# Point mutations in a nanobody against a Xanthomonadaceae dehydratase

The target is a dehydratase from Xanthomonadaceae, or possibly one domain of it: MRLMEFSIPKTHPCFPGHFPGFAVVPGVLVLAQVLHALQGREGRLTGICLPQVKFLRSLLPEQQARIELEGAMPRWRFRVCCADTLLVSGEIVAGSGA

The starting binder is a nanobody (VHH): QWQLVESGGGLVQAGGSLRLSCTASGRTVSNATMGWYRQTAGNEREWVAYIIVLDATGYADSVKGRFTISRDNAKNTVYLQMNSLKPEDTAVYYCAAENPYASGLFPEEDIESWGQGTPVTVSS

Modelled complex:
Amino acid sequence: MRLMEFSIPKTHPCFPGHFPGFAVVPGVLVLAQVLHALQGREGRLTGICLPQVKFLRSLLPEQQARIELEGAMPRWRFRVCCADTLLVSGEIVAGSGA
Amino acid sequence: QWQLVESGGGLVQAGGSLRLSCTASGRTVSNATMGWYRQTAGNEREWVAYIIVLDATGYADSVKGRFTISRDNAKNTVYLQMNSLKPEDTAVYYCAAENPYASGLFPEEDIESWGQGTPVTVSS
């Protein structure tokens, strides 16, 4: 199983500019990383649906996150973790592979 | 700031279809989490669907298989195609745009802009 890791620098445009140390990584940016990692493994996907997503804790700027993907076309489960802490989990279903 | 303008609501018989449109200005829909909520009389707003990055979608259990959310980035417009409508789908439907700084996924408290609402009535 390949581990996929990412972090979002505190200078990233997704953060408010005046006090960046108080910002958190937006949930949709975390999901974007998951979906990009999945497409890196599976190729371009269409008809992507997220039947379940749970946001348990926020990802902070500079934190190293790890993406764990299990499953195969058309259905996967994902987890986003920081060290041993689960941040986000969910399911992904695709309509077709490219 | 967003301005969201909905259209396409109306009266339809059960089993029928409607397509709601939500045209945005001020920001592009392609980079945002957009979606729909609905509200029946006397009740709280209820999440219906969202569309996020890579056109990934999510649906409330009550509408799965019947409703489809999509967007047309060239027209800066989000659609809700509603098929196989039931009387319990009767509600005012609101287009919604999530705050781009939100840490979650489309909860009501993270919605930064709402449309005016478009009424949908499904008769038996």

The target site combines a helical stretch (including Gly27, Val28, Leu31, Ala32 and Leu35), strand residues Val53 and Phe55, and loops around Cys14, Pro26 and Ile48 to Pro51. The binder meets this largely nonpolar surface with its CDR2 and CDR3 loops. Numbering is sequential along each chain and follows no antibody scheme.

All structures and binding outcomes here are predictions, with no experimental measurements behind them. Each mutant alters one binder residue of the parent, meaning the best design so far, and is compared with it.

## Val53 to Ile

Binder Val53, in CDR2, rests against target Ala32. The predicted effect of isoleucine on binding is negative. Ile53 keeps that contact and adds none, suggesting that its extra carbon brings bulk without useful packing.

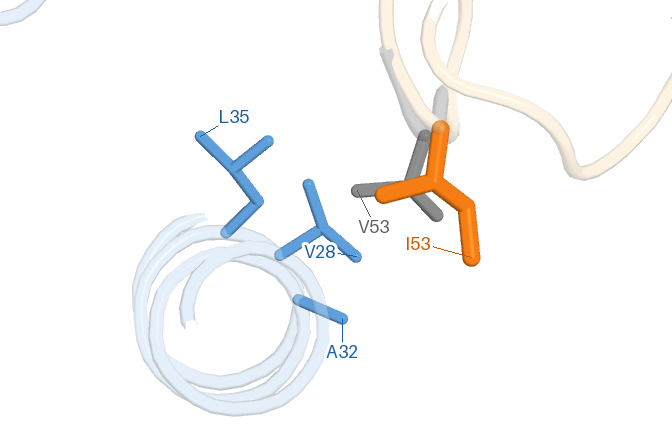
Val53 to Ile beside target Val28, Ala32 and Leu35, with the old side chain gray, the new one orange and target residues blue. In every panel, a dashed line is a polar contact in that particular model; only those that persist from model to model count as bonds in the text.

## Tyr101 to Leu

Tyr101, in CDR3, lies against target Cys14 and Pro16. With leucine, predicted binding deteriorates sharply. The mutant cannot be placed reliably on the target. A flat aromatic ring stacks well on proline, and branched leucine probably cannot reproduce that fit.

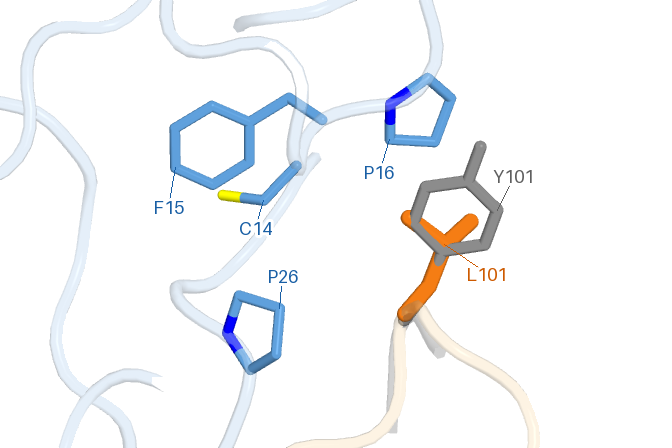
Tyr101 to Leu, overlaid on the parent's pose, with target Cys14, Phe15, Pro16 and Pro26.

## Gly104 to Leu

Gly104, in CDR3, only grazes target Gly27, Val28 and Phe55. With leucine in place, the binder is expected to bind worse. Its position becomes uncertain. The loop may need glycine's small size or its unusual backbone freedom.

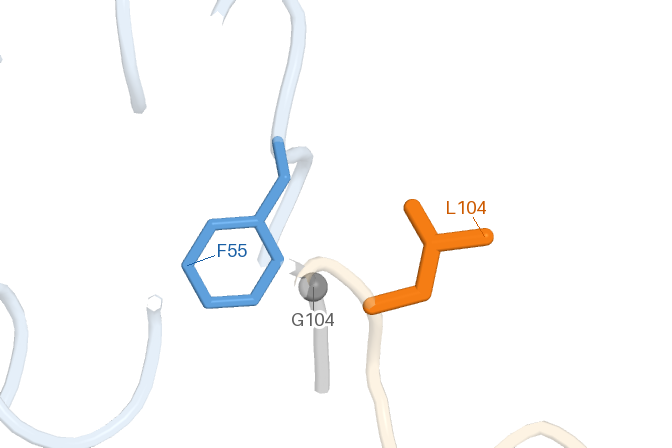
Gly104 to Leu near target Phe55.

## Pro100 to Phe

Pro100, in CDR3, makes marginal contact with target Pro26. For phenylalanine, the predicted outcome is a large loss of affinity. No dependable binding geometry emerges. Since proline touches so little, its value probably lies in shaping the backbone next to binder Tyr101.

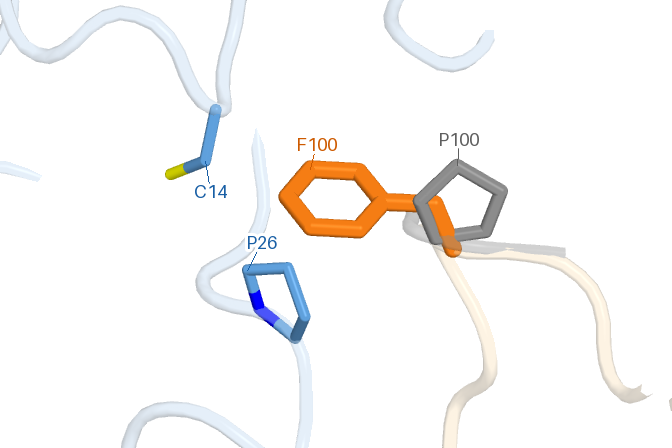
Pro100 to Phe with target Cys14 and Pro26.

## Val53 to Tyr

This mutation puts an aromatic ring where binder Val53 meets target Ala32. It is predicted to weaken binding. The resulting complex is uncertain, but tyrosine and isoleucine together suggest that the space against the helix suits a small side chain.

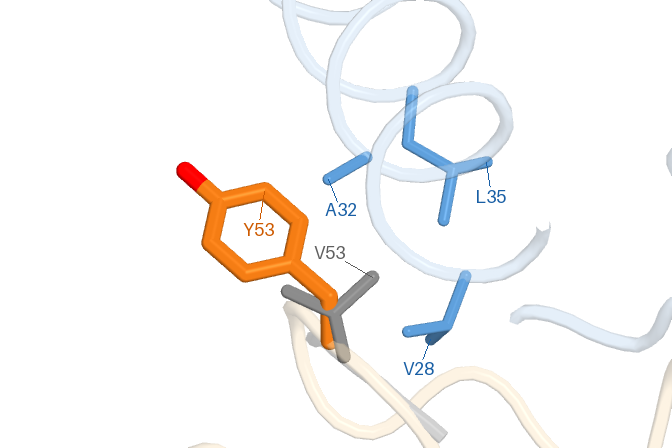
Val53 to Tyr with target Val28, Ala32 and Leu35.

## Leu105 to Tyr

Leu105, in CDR3, nestles among target Leu31, Val53 and Phe55. Against the parent, tyrosine is predicted to make a much poorer binder. The mutant has no well-defined placement. This nonpolar patch between helix and strand probably accommodates a long ring and its hydroxyl badly.

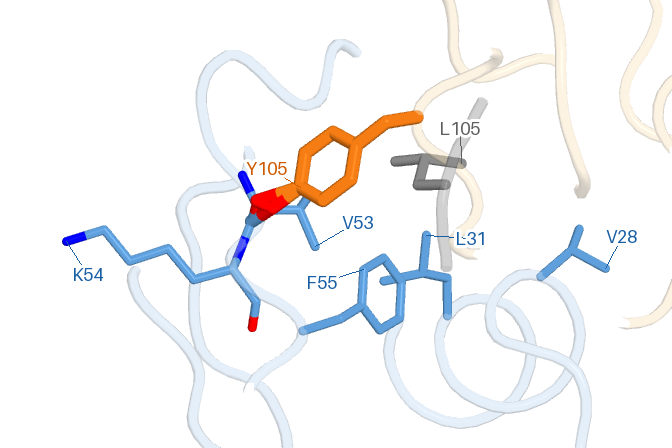
Leu105 to Tyr with target Val28, Leu31, Val53, Lys54 and Phe55.

## Leu54 to Tyr

Leu54, in CDR2, contacts target Leu35. The computed effect of tyrosine on binding is positive. Tyr54 retains that contact and also reaches target Ala32 and His36, so its ring probably helps by covering adjacent turns of the helix. This mutant becomes the parent.

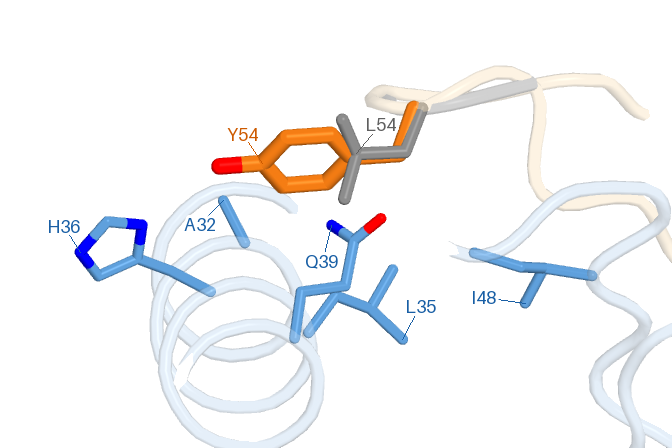
Leu54 to Tyr with target Ala32, Leu35, His36, Gln39 and Ile48.

## Thr57 to Met

Thr57, in CDR2, forms backbone-to-backbone hydrogen bonds with target Ile48 and Leu50, and its hydroxyl bonds to the Ile48 backbone. With methionine, predicted binding holds about steady. Met57 keeps the backbone pairing, loses the hydroxyl bond and lies against target Gly47. The new packing may offset the lost bond. The parent keeps threonine.

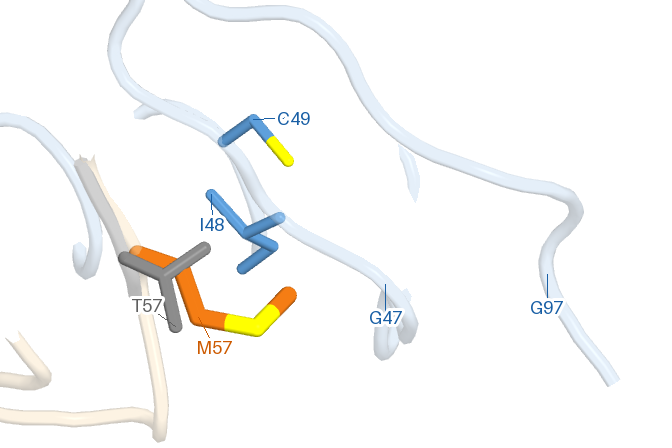
Thr57 to Met with target Gly47, Ile48, Cys49 and Gly97.

## Ile52 to Phe

Ile52, in CDR2, fits against target Val28, Leu31 and Leu50. With phenylalanine in place, the binder is expected to bind far worse. No trustworthy arrangement of the complex results. The rigid ring is probably too large for the space between the target's helix and loop.

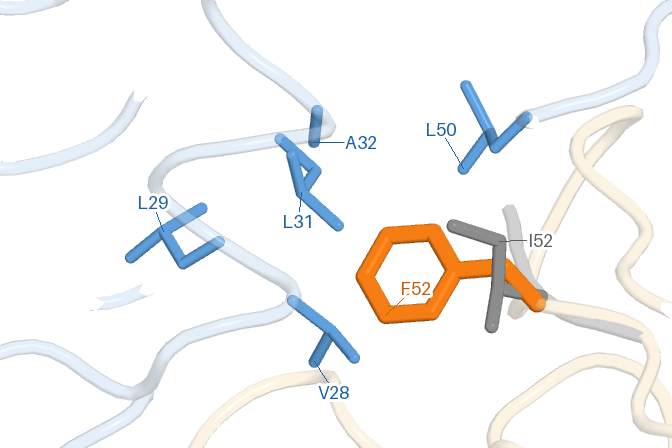
Ile52 to Phe, overlaid on the parent's pose, with target Val28, Leu29, Leu31, Ala32 and Leu50.

## Ile52 to Trp

Tryptophan replaces the same isoleucine among target Val28, Leu31 and Leu50. The predicted outcome is a large loss of affinity. Placement is again unreliable. Both aromatic mutants suggest that hydrophobicity is not enough here without a matching size and shape.

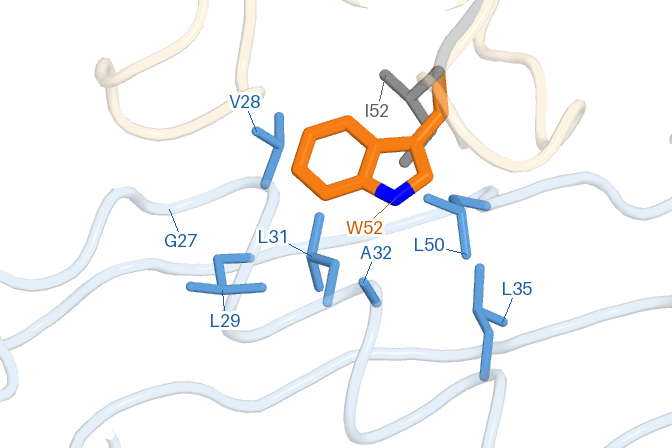
Ile52 to Trp, overlaid on the parent's pose, with target residues including Val28, Leu31, Leu35 and Leu50.

## Thr57 to Leu

Binder Thr57 pairs with the target backbone at Ile48 and Leu50 and adds its hydroxyl bond to Ile48. Leucine weakens predicted binding. The backbone pairing survives, but the hydroxyl bond is gone. Unlike methionine, leucine gains no packing on target Gly47, so the loss probably goes uncompensated.

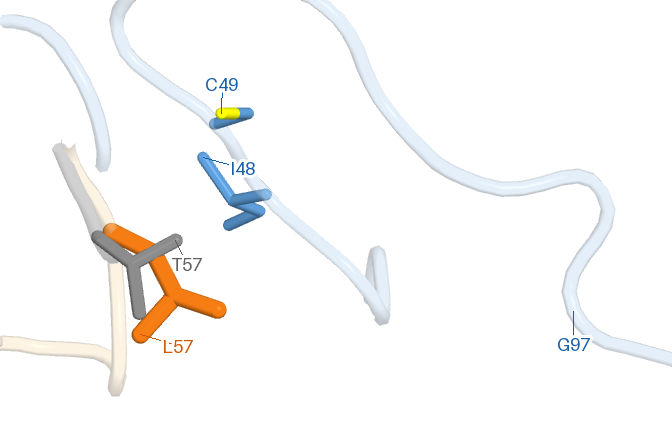
Thr57 to Leu with target Ile48, Cys49 and Gly97.

## Tyr54 to Thr

The parent's Tyr54 spans target Ala32, Leu35 and His36. Threonine is predicted to leave a much poorer binder. How the mutant would sit is unclear. Its short, polar side chain probably cannot cover the helix as tyrosine, or even leucine, does.

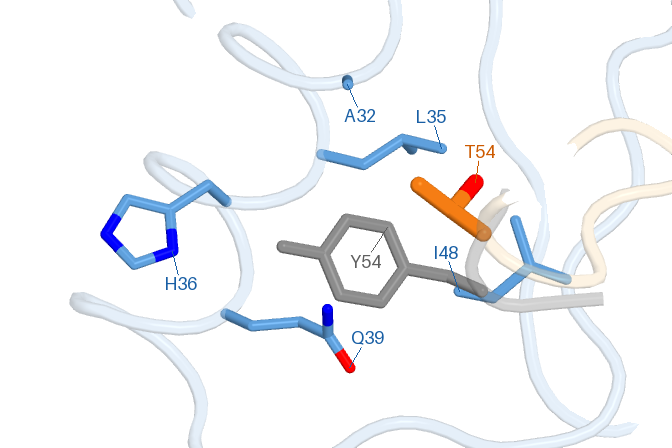
Tyr54 to Thr, overlaid on the parent's pose, with target Ala32, Leu35, His36, Gln39 and Ile48.

## Leu105 to Pro

Binder Leu105 occupies the patch formed by target Leu31, Val53 and Phe55. The modelled effect of proline on binding is negative. Pro105 touches the same residues, while binder Tyr101 gains packing and a backbone hydrogen bond with target His18. These contacts do not explain the decline; proline may fill the patch less fully or strain the loop.

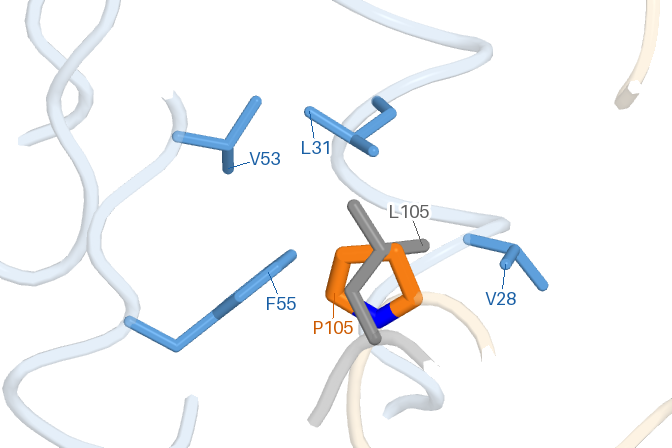
Leu105 to Pro with target Val28, Leu31, Val53 and Phe55.

## Ser103 to Pro

Ser103, in CDR3, lightly brushes target Val24, Gly27, Phe55 and Ser58. With proline, predicted binding improves. Pro103 forms a backbone hydrogen bond with target Gly27, necessarily through its carbonyl because proline has no amide hydrogen. The ring may hold the loop in a shape suited to that bond. This mutant, which also carries Tyr54, becomes the parent.

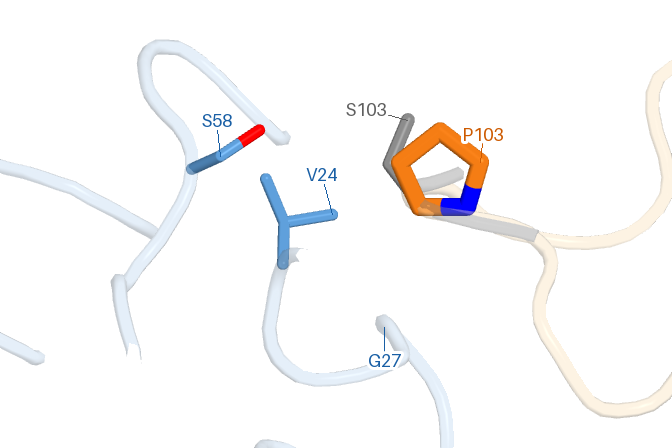
Ser103 to Pro with target Val24, Gly27 and Ser58.

## Glu98 to Gln

Glu98, in CDR3, scarcely reaches target Val28. With glutamine in place, the binder is expected to bind better. Gln98 remains just as peripheral, and binder Ala102 loses its backbone hydrogen bond to target Gly27, so the contacts do not account for the gain. Removing a charge beside a nonpolar surface may lower the cost of shedding water. The mutation is carried forward.

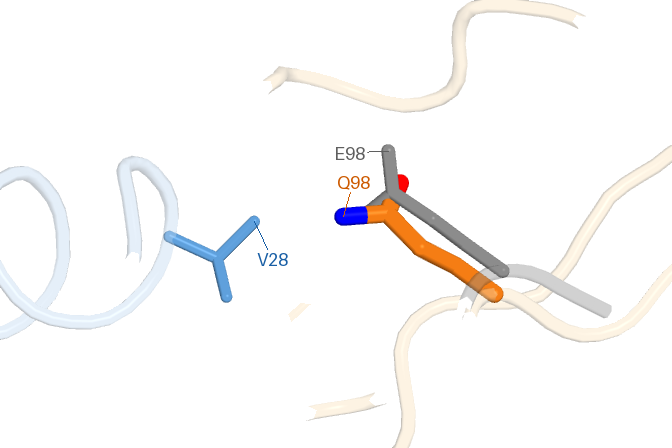
Glu98 to Gln near target Val28.

## Pro100 to Leu

Binder Pro100 still only skims target Pro26. For leucine, the predicted outcome is a large loss of affinity. Leu100 makes similarly faint contact. Elsewhere, binder Lys64 gains a hydrogen bond to the backbone of target Pro51, and binder Tyr54 loses contact with target Ala32. As with phenylalanine, removing proline's constraint may disturb CDR3 and shift how the binder sits.

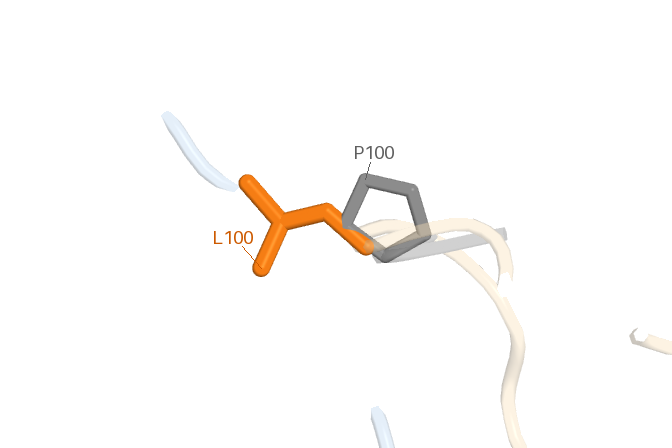
Pro100 to Leu, with no target residue close enough to be drawn.

## What the target wants from a binder

The best design combines Leu54 to Tyr, Ser103 to Pro and Glu98 to Gln: QWQLVESGGGLVQAGGSLRLSCTASGRTVSNATMGWYRQTAGNEREWVAYIIVYDATGYADSVKGRFTISRDNAKNTVYLQMNSLKPEDTAVYYCAAQNPYAPGLFPEEDIESWGQGTPVTVSS

It is predicted to bind far better than the starting nanobody, and its interface is modelled with confidence.

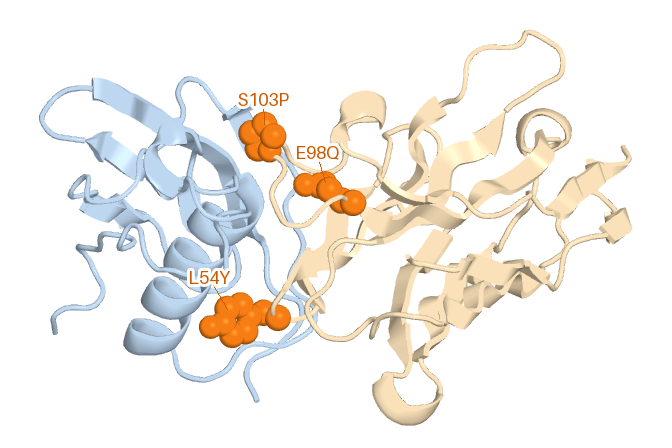
The whole final complex, with the target pale blue, the binder pale orange and side chains that differ from the start as orange spheres.

In CDR2, the predictions favor compact aliphatic residues against the helix: Ile52 on target Leu31, and Val53 on target Ala32. Position 54 suits the broader tyrosine, which covers target Ala32, Leu35 and His36 and, in the final model, hydrogen bonds to that histidine. Binder Thr57 pairs with the target backbone at Ile48 and Leu50, and methionine serves about equally well. Binder Ala56 packs against those same residues, Tyr59 against target Cys49, and Thr33 of CDR1 against target Val28, although no mutant tests these positions.

In CDR3, the predictions favor aromatic Tyr101 over target Cys14, Phe15 and Pro16, and aliphatic Leu105 among target Leu31, Val53 and Phe55. Around them, they favor neutral Gln98 and residues likely to set the loop's shape: Pro100, Gly104, and Pro103 with its backbone bond to target Gly27.

The predictions argue against larger side chains at binder positions 52, 53 and 104, threonine at 54, leucine at 57 or 101, and tyrosine or proline at 105. They also strongly favor keeping Pro100, even though it hardly touches the target.